# Substitutions in a nanobody against an archaeal Pcc1-like subunit

The target is an archaeal Pcc1-like subunit of KEOPS, a complex involved in tRNA modification. Its modelled binding site combines a helical face with neighbouring strands and loops.

Target sequence: MLTPKKSEPVSLVLRVKHAKAEALAAAMITEANVTRDGEIVTISENSETFVDMRARWNSVLRGISAADEALNSIQQ

Starting nanobody sequence: EVQLVESGGGVVQPGGSLRLSCAASGFTSSVLATYWYRQAAGIERELIASIIDGESPRYVDSVKGRFTISRDNSENTMYLQMNSLRAEDTGLYYCASYLPRPSGRVFDADMYWGQGTLVTVSS

The two are predicted to dock like this:
Amino acid sequence: MLTPKKSEPVSLVLRVKHAKAEALAAAMITEANVTRDGEIVTISENSETFVDMRARWNSVLRGISAADEALNSIQQ
Amino acid sequence: EVQLVESGGGVVQPGGSLRLSCAASGFTSSVLATYWYRQAAGIERELIASIIDGESPRYVDSVKGRFTISRDNSENTMYLQMNSLRAEDTGLYYCASYLPRPSGRVFDADMYWGQGTLVTVSS
Repeated sequence: MLTPKKSEPVSLVLRVKHAKAEALAAAMITEANVTRDGEIVTISENSETFVDMRARWNSVLRGISAADEALNSIQQ
Repeated sequence: EVQLVESGGGVVQPGGSLRLSCAASGFTSSVLATYWYRQAAGIERELIASIIDGESPRYVDSVKGRFTISRDNSENTMYLQMNSLRAEDTGLYYCASYLPRPSGRVFDADMYWGQGTLVTVSS
């Protein structure tokens, strides 16, 4: 488990290279701070504690999984 | 330098089994999440299995009961066990993982992709 540095605010930055980046970015924009450059989606958040940050990154990772599963269904 | 390298692909008959590995070289920290994708010719890459650290594995319906994703907490290697393989499982199989790179007050994680390992299910 990653330990937060002292009592400083913690930032999360996830960079996702994804063939369906535009759809992924659109799905995530209400959940997080999102930017996109081509196939790279950058998702960022700030949190005051490590506990809050862990909850946020797992939520983002679940969102990515759900978006991909939904896009699979459309493809069929 | 961090790389993901898939291995274990090959040619098998229908009903056969393969075990894919996804090794994270140049990295010793815990993996945050691992995703397995496959891409058949003429079809967009599809997510088939995932495991987020601290959560149970998830599978799409087409592989549920046949494929098992796993990892060892002490290893930088993730696995996909594929049983009861069918012709429609043929394709390139990719792993993707979030590997953390903390820097000061920033928890920075990139999604790394392997280059893929080919699975051919043919009689």

All structures and binding effects described here were predicted by computation, and none was measured. Residues are numbered sequentially along each chain, without an antibody numbering scheme. Each variant was made from the running best and compared with it. At first that was the starting nanobody, which could not be placed reliably on the target.

## Phe107 to Gln and Met111 to Tyr

Both substitutions lay in CDR3, the binder's third binding loop, where neither original residue had assignable contacts. The variant came out behind in the prediction. Its placement was also uncertain, so contacts could not explain the result, and neither substitution could be singled out.

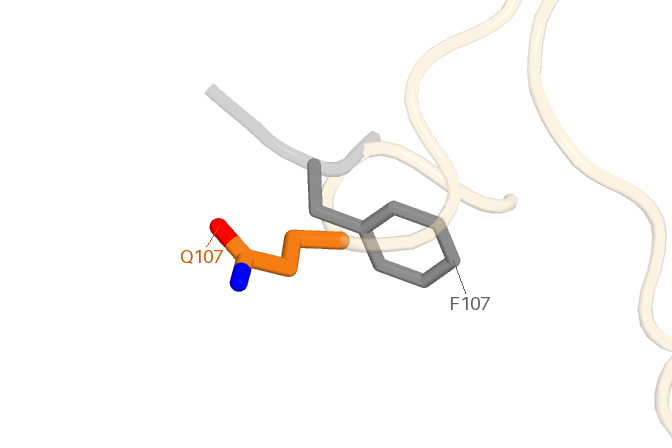
Binder Phe107 to Gln, with the old binder laid onto the new pose, the old side chain gray and the new one orange; target residues, blue in close-ups, are too distant to appear here. Here and below, any dashes link polar atoms that lie close in one sampled model; the text goes by what most predictions agree on, which may be fewer bonds.

## Arg105 to Leu

Binder Arg105, a CDR3 residue with no established partners, became leucine. Predicted binding was essentially unchanged, and the substitution was not kept. With the pose still unresolved, the result said little about the role of the charge.

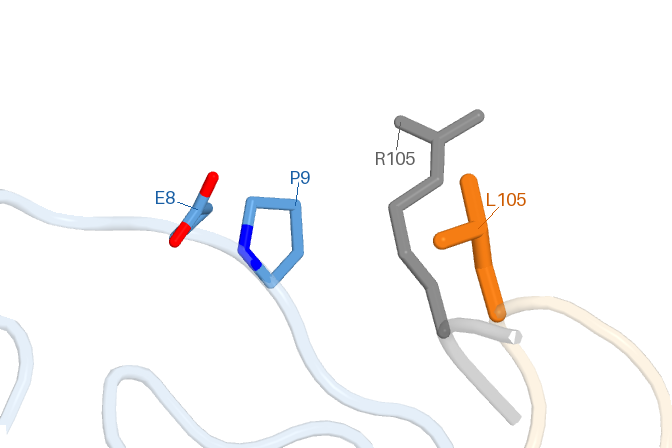
Binder Arg105 to Leu, beside target Glu8 and Pro9.

## Arg58 to Glu

This substitution reversed the charge of binder Arg58 in CDR2, whose contacts were unknown. The predicted effect was negative. No dependable pose emerged to show why.

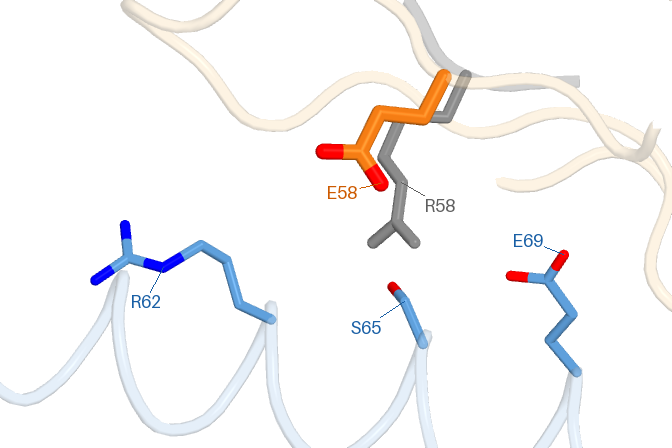
Binder Arg58 to Glu, with target Arg62, Ser65 and Glu69.

## Phe107 to Ile

Binder Phe107, still without defined contacts, exchanged its aromatic ring for the branched side chain of isoleucine. The variant came out about level in the prediction and was not carried forward.

It did, however, adopt a credible pose. Ile107 rested against target Val10, Leu12, Phe50 and Trp57, while its backbone hydrogen-bonded to that of target Ser11 and Val13. This suggested a hydrophobic patch beside a strand available for pairing.

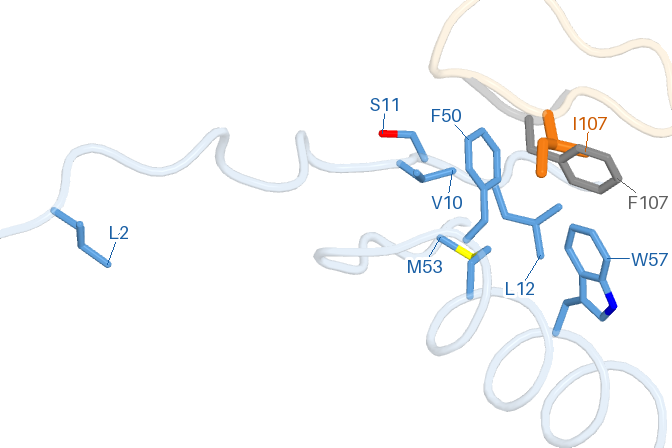
Binder Phe107 to Ile, among target Val10, Leu12, Phe50, Met53 and Trp57.

## Phe107 to Leu

Leucine, an isomer of isoleucine, replaced the same unplaced Phe107 of the binder. The predicted effect was neutral, and phenylalanine stayed. No reliable contacts could be read, although the two results together suggested that other sizeable hydrophobic residues were tolerated here.

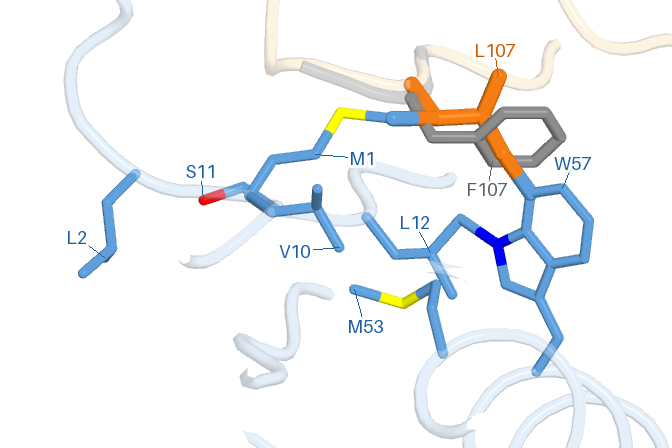
Binder Phe107 to Leu, near target Val10, Leu12, Met53 and Trp57.

## Asp53 to Arg and Phe107 to His

A charge reversal at binder Asp53 in CDR2 accompanied a more polar ring at position 107. Neither old residue had known partners. The variant was predicted to bind more weakly. Its pose remained doubtful, leaving both the cause and each substitution's share unknown.

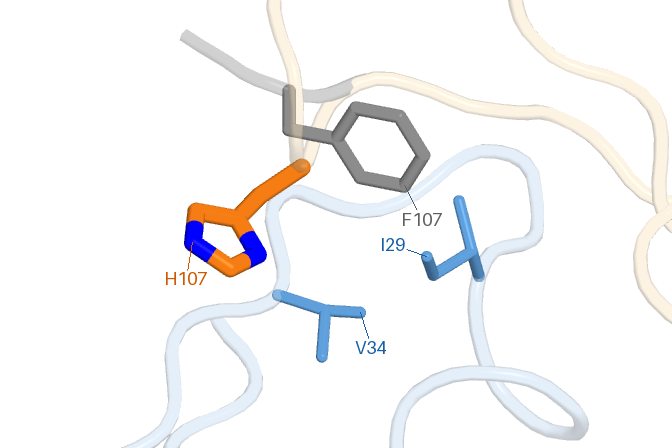
Binder Phe107 to His, with the old binder laid onto the new pose and target Ile29 and Val34 drawn.

## Ala33 to Tyr

In CDR1, the binder's small Ala33, also without assigned contacts, became a bulky tyrosine. This variant fell behind in the prediction. Crowding was a possible cause, but there was no trustworthy pose to support it. The starting nanobody remained the running best.

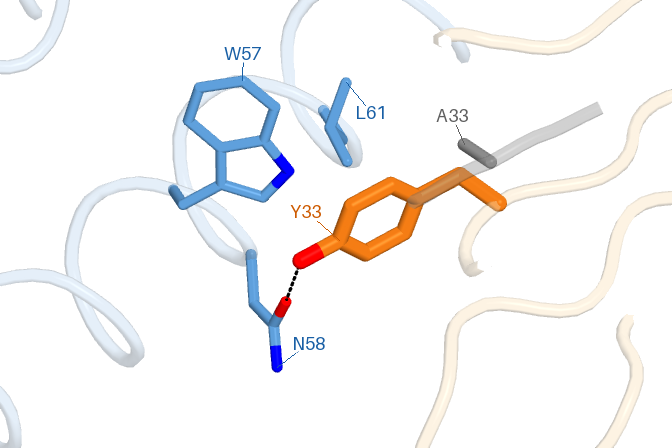
Binder Ala33 to Tyr, with target Trp57, Asn58 and Leu61.

## Pro100 to Leu

Leucine replaced binder Pro100 in CDR3, whose contacts were undefined. The variant was predicted to bind more tightly and became the running best.

The nanobody now had a well-defined pose, with Leu100 lying against target Trp57. Leucine can cover part of a tryptophan ring, and it restricts the backbone less than proline does. Either property may have helped the loop settle.

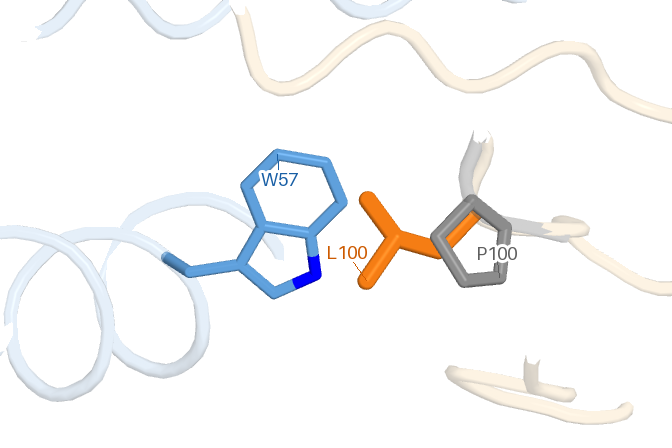
Binder Pro100 to Leu, beside target Trp57.

## Met111 to Arg

Binder Met111 became arginine. In the running best, the methionine touched target Val16 and Lys17 and shared a backbone hydrogen bond with target Arg15. The predicted effect was strongly negative.

The nanobody could no longer be placed with confidence. A positive charge close to target Arg15 and Lys17 may have been repelled, disturbing the backbone pairing.

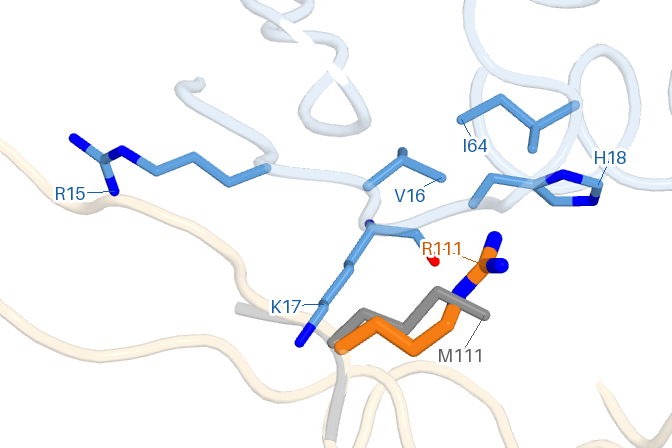
Binder Met111 to Arg, laid onto the earlier design's pose, with target Arg15, Val16, Lys17, His18 and Ile64.

## Asp110 to Tyr

Tyrosine replaced binder Asp110, a CDR3 residue that lay against target Arg15 and formed a salt bridge with it. The modelled interface deteriorated.

Tyr110 still touched Arg15 but offered no negative charge, a likely reason for the decline. Contacts from binder Glu44 to target Lys20 and from binder Met111 to target Val16 also disappeared, as did the hydrogen bond from binder Trp113 to the backbone of target Lys17.

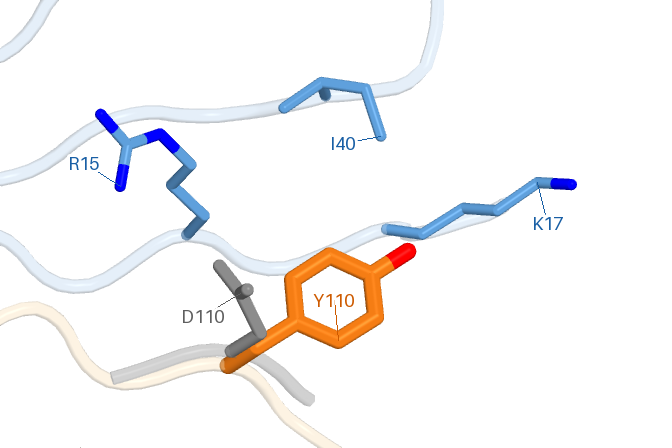
Binder Asp110 to Tyr, with target Arg15, Lys17 and Ile40.

## Val106 to His

Binder Val106 in CDR3, which only grazed target Ser11 and Val13, became histidine. The variant came out far ahead in the prediction, and His106 joined Leu100 in the running best.

The histidine hydrogen-bonded to Ser11 and rested on Val13. Its ring has both polar nitrogens and a flat surface, which probably suited this mixed stretch of strand. Elsewhere, binder Leu32 and Ala109 gained contact with target Leu61 and Leu14, respectively, and binder Arg105 gained a hydrogen bond to the backbone of target Glu48.

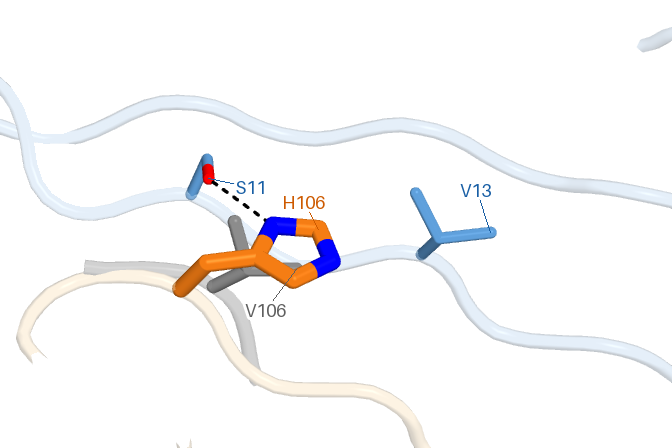
Binder Val106 to His, beside target Ser11 and Val13.

## Arg105 to Tyr

Binder Arg105 was changed to tyrosine. The arginine now hydrogen-bonded to the backbone of target Glu8 and Glu48, lay along target Glu8 and Val10, and paired through its own backbone with target Ser11. Weaker binding was predicted.

Tyr105 kept the packing and backbone pairing and also reached target Phe50, but the side-chain hydrogen bonds were gone. The added aromatic contact apparently did not make up for them.

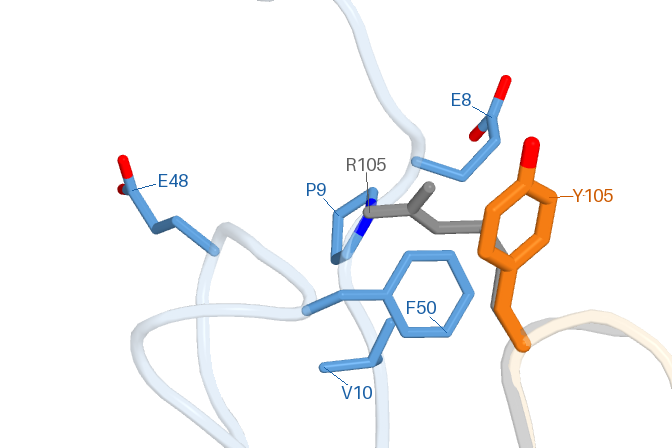
Binder Arg105 to Tyr, with target Glu8, Val10, Glu48 and Phe50.

## Arg105 to His

Histidine took the place of binder Arg105, which linked the backbones of target Glu8 and Glu48. The variant came out behind in the prediction.

His105 still touched target Glu8 and Val10 and paired with Ser11, but the link was lost, along with the contact between binder Leu32 and target Leu61. Histidine can donate hydrogen bonds, yet it was probably too short to make these ones.

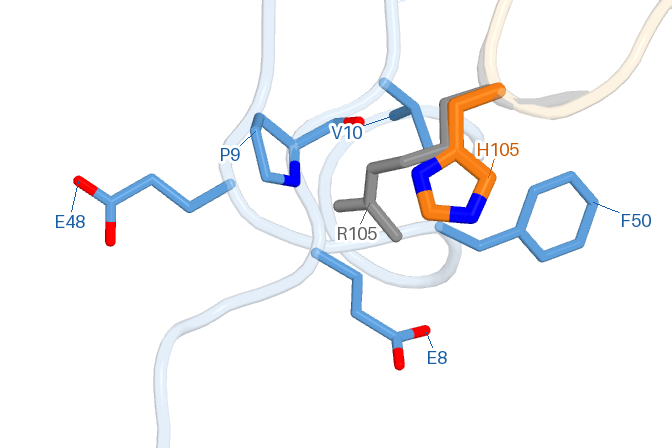
Binder Arg105 to His, near target Glu8, Val10, Glu48 and Phe50.

## Ala33 to Tyr and Asp110 to Arg

This variant enlarged binder Ala33, which just brushed target Leu61, and reversed the charge of binder Asp110, the salt-bridge partner of target Arg15. The modelled interface deteriorated sharply.

Tyr33 leaned on Leu61, whereas Arg110 lost the salt bridge and scarcely reached target Leu14. Binder framework residues Tyr37, Glu44 and Glu46 lost their packing against target Asp68, Lys20 and Asn72, respectively. Repulsion from Arg15 was plausible, but Tyr33 alone had been unfavourable earlier, so both substitutions may have contributed.

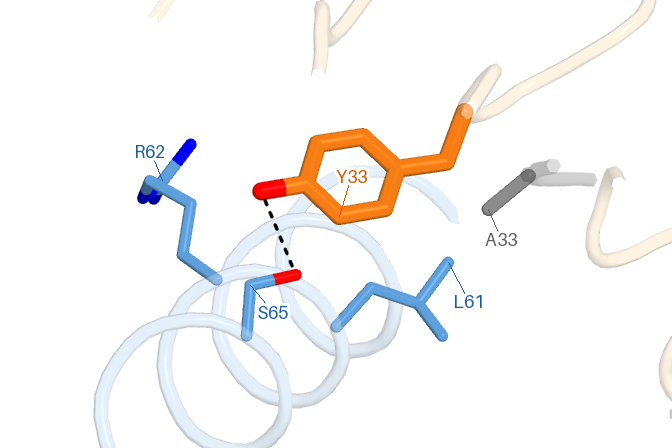
Binder Ala33 to Tyr, with target Leu61, Arg62 and Ser65.

## His106 to Asn

Asparagine replaced binder His106, which bonded to target Ser11 and covered target Val13. The predicted effect was negative.

Asn106 preserved the hydrogen bond but not the Val13 contact, and binder Ala109 lost its contact with target Leu14. Taken with the valine result, this suggested that the position benefited from hydrogen bonding and packing together.

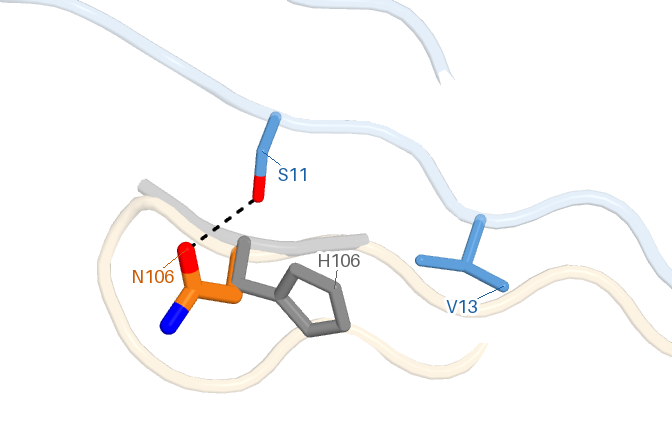
Binder His106 to Asn, beside target Ser11 and Val13.

## Phe107 to Ser

Binder Phe107, now nestled among target Val10, Leu12, Phe50 and Trp57, became a small, polar serine. The variant was predicted to bind much more weakly.

Ser107 retained the backbone hydrogen bonds to target Ser11 and Val13 but none of the packing. Binder Leu32, Glu44 and Val60 also lost packing against target Leu61, Lys20 and Glu69, respectively. Since isoleucine and leucine had been tolerated in the starting design, hydrophobic bulk seemed more important than aromaticity.

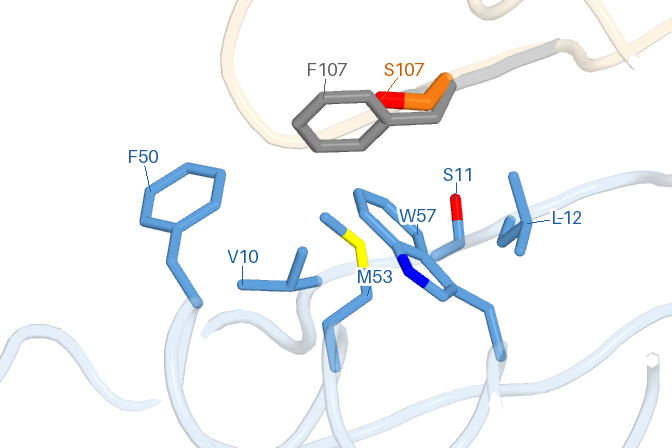
Binder Phe107 to Ser, among target Val10, Leu12, Phe50, Met53 and Trp57.

## Tyr35 to Gln

In CDR1, binder Tyr35, which hydrogen-bonded to target Ser65, became glutamine. Predicted binding stayed about the same, so the running best kept its tyrosine.

Gln35 also bonded to Ser65, and binder Ala33 settled against target Leu61. The aromatic ring therefore appeared dispensable.

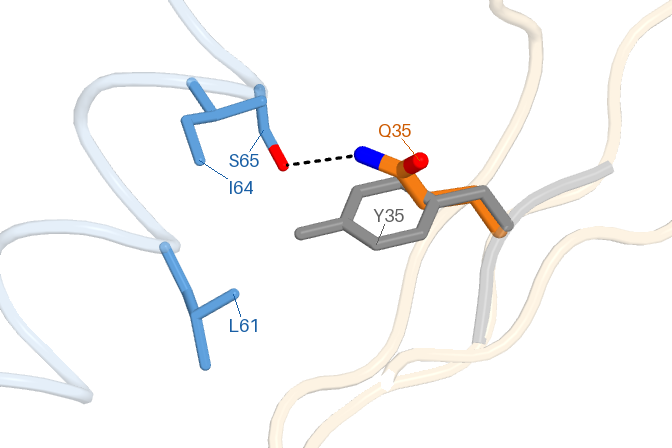
Binder Tyr35 to Gln, with target Leu61, Ile64 and Ser65.

## Arg105 to Met

Methionine, long but uncharged, replaced binder Arg105, whose side chain engaged target Glu8, Val10 and Glu48. The modelled interface deteriorated.

Met105 kept only the backbone pairing with target Ser11, while binder Leu32 and Glu46 lost contact with target Leu61 and Asn72, respectively. Like tyrosine and histidine, it lacked arginine's side-chain hydrogen bonds, the likely common cause. Leucine may have been neutral earlier because those bonds were not yet established.

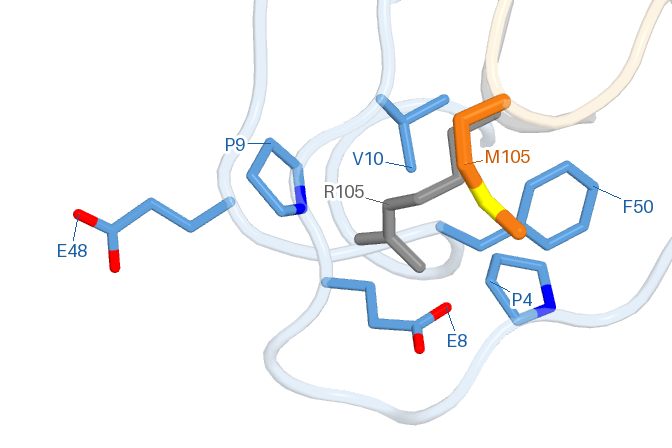
Binder Arg105 to Met, with target Glu8, Pro9, Val10, Glu48 and Phe50.

## Leu32 to Ile and Tyr35 to Asn

In the binder's CDR1, isoleucine replaced Leu32, which lay against target Trp57 and Leu61, and asparagine replaced Tyr35, which bonded to target Ser65. The variant came out ahead in the prediction and became the running best.

Ile32 kept the same partners, while Asn35 gave up the hydrogen bond and only skimmed target Asp68. Binder Ser50 now bonded to Ser65, and binder Ala33 rested on Leu61. A smaller residue at position 35 may have let its neighbours approach the helix, but neither substitution was tested alone, so the gain belonged to the pair.

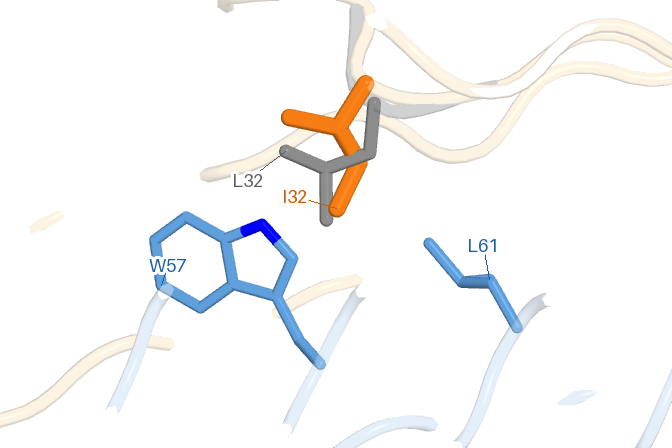
Binder Leu32 to Ile, beside target Trp57 and Leu61.

## The resulting nanobody

The best design overall carried Leu32 to Ile, Tyr35 to Asn, Pro100 to Leu and Val106 to His. It was predicted to bind far more tightly than the start, and its interface was modelled with confidence.

Final sequence: EVQLVESGGGVVQPGGSLRLSCAASGFTSSVIATNWYRQAAGIERELIASIIDGESPRYVDSVKGRFTISRDNSENTMYLQMNSLRAEDTGLYYCASYLLRPSGRHFDADMYWGQGTLVTVSS

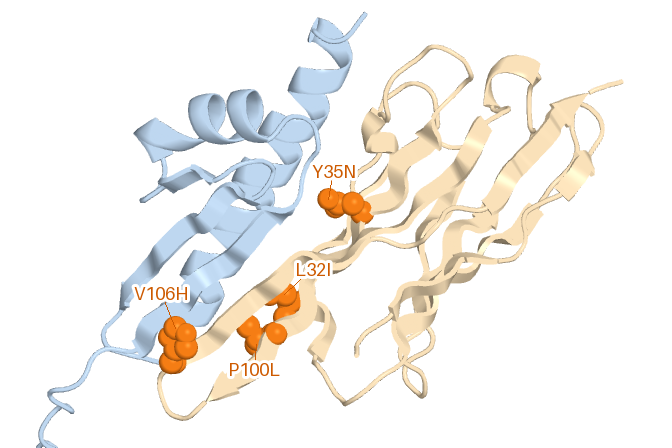
The whole final complex, with the target pale blue, the binder pale orange and the side chains that differ from the start as orange spheres.

## What this target wants from a binder

The predictions favoured a CDR3 whose backbone paired with target Ser11, Val13 and Arg15 through binder positions 105, 107, 109 and 111. Along that stretch, they preferred arginine at 105 to reach the backbone of target Glu8 and Glu48, and histidine at 106 to combine a hydrogen bond with packing. They also favoured a large hydrophobic residue at 107 for the patch around target Phe50 and Trp57, aspartate at 110 opposite target Arg15, and methionine at 111.

On the helical face, the favoured design covered target Trp57 and Leu61 with the nonpolar side chains of binder Leu100, Ile32 and Ala33, and had the smaller asparagine at 35 alongside Ile32. Its polar contacts included binder Ser50 with target Ser65, binder Tyr37 with target Asp68, and salt bridges from binder Glu44 and Glu55 to target Lys20 and Arg62, respectively, although those binder positions were never varied.

The predictions argued against a small polar residue at binder position 107, positive charge near target Arg15 and Lys17, and a bulky tyrosine at binder position 33. They also disfavoured giving up the hydrogen bonds at binder position 105 or the salt bridge at 110 for packing alone.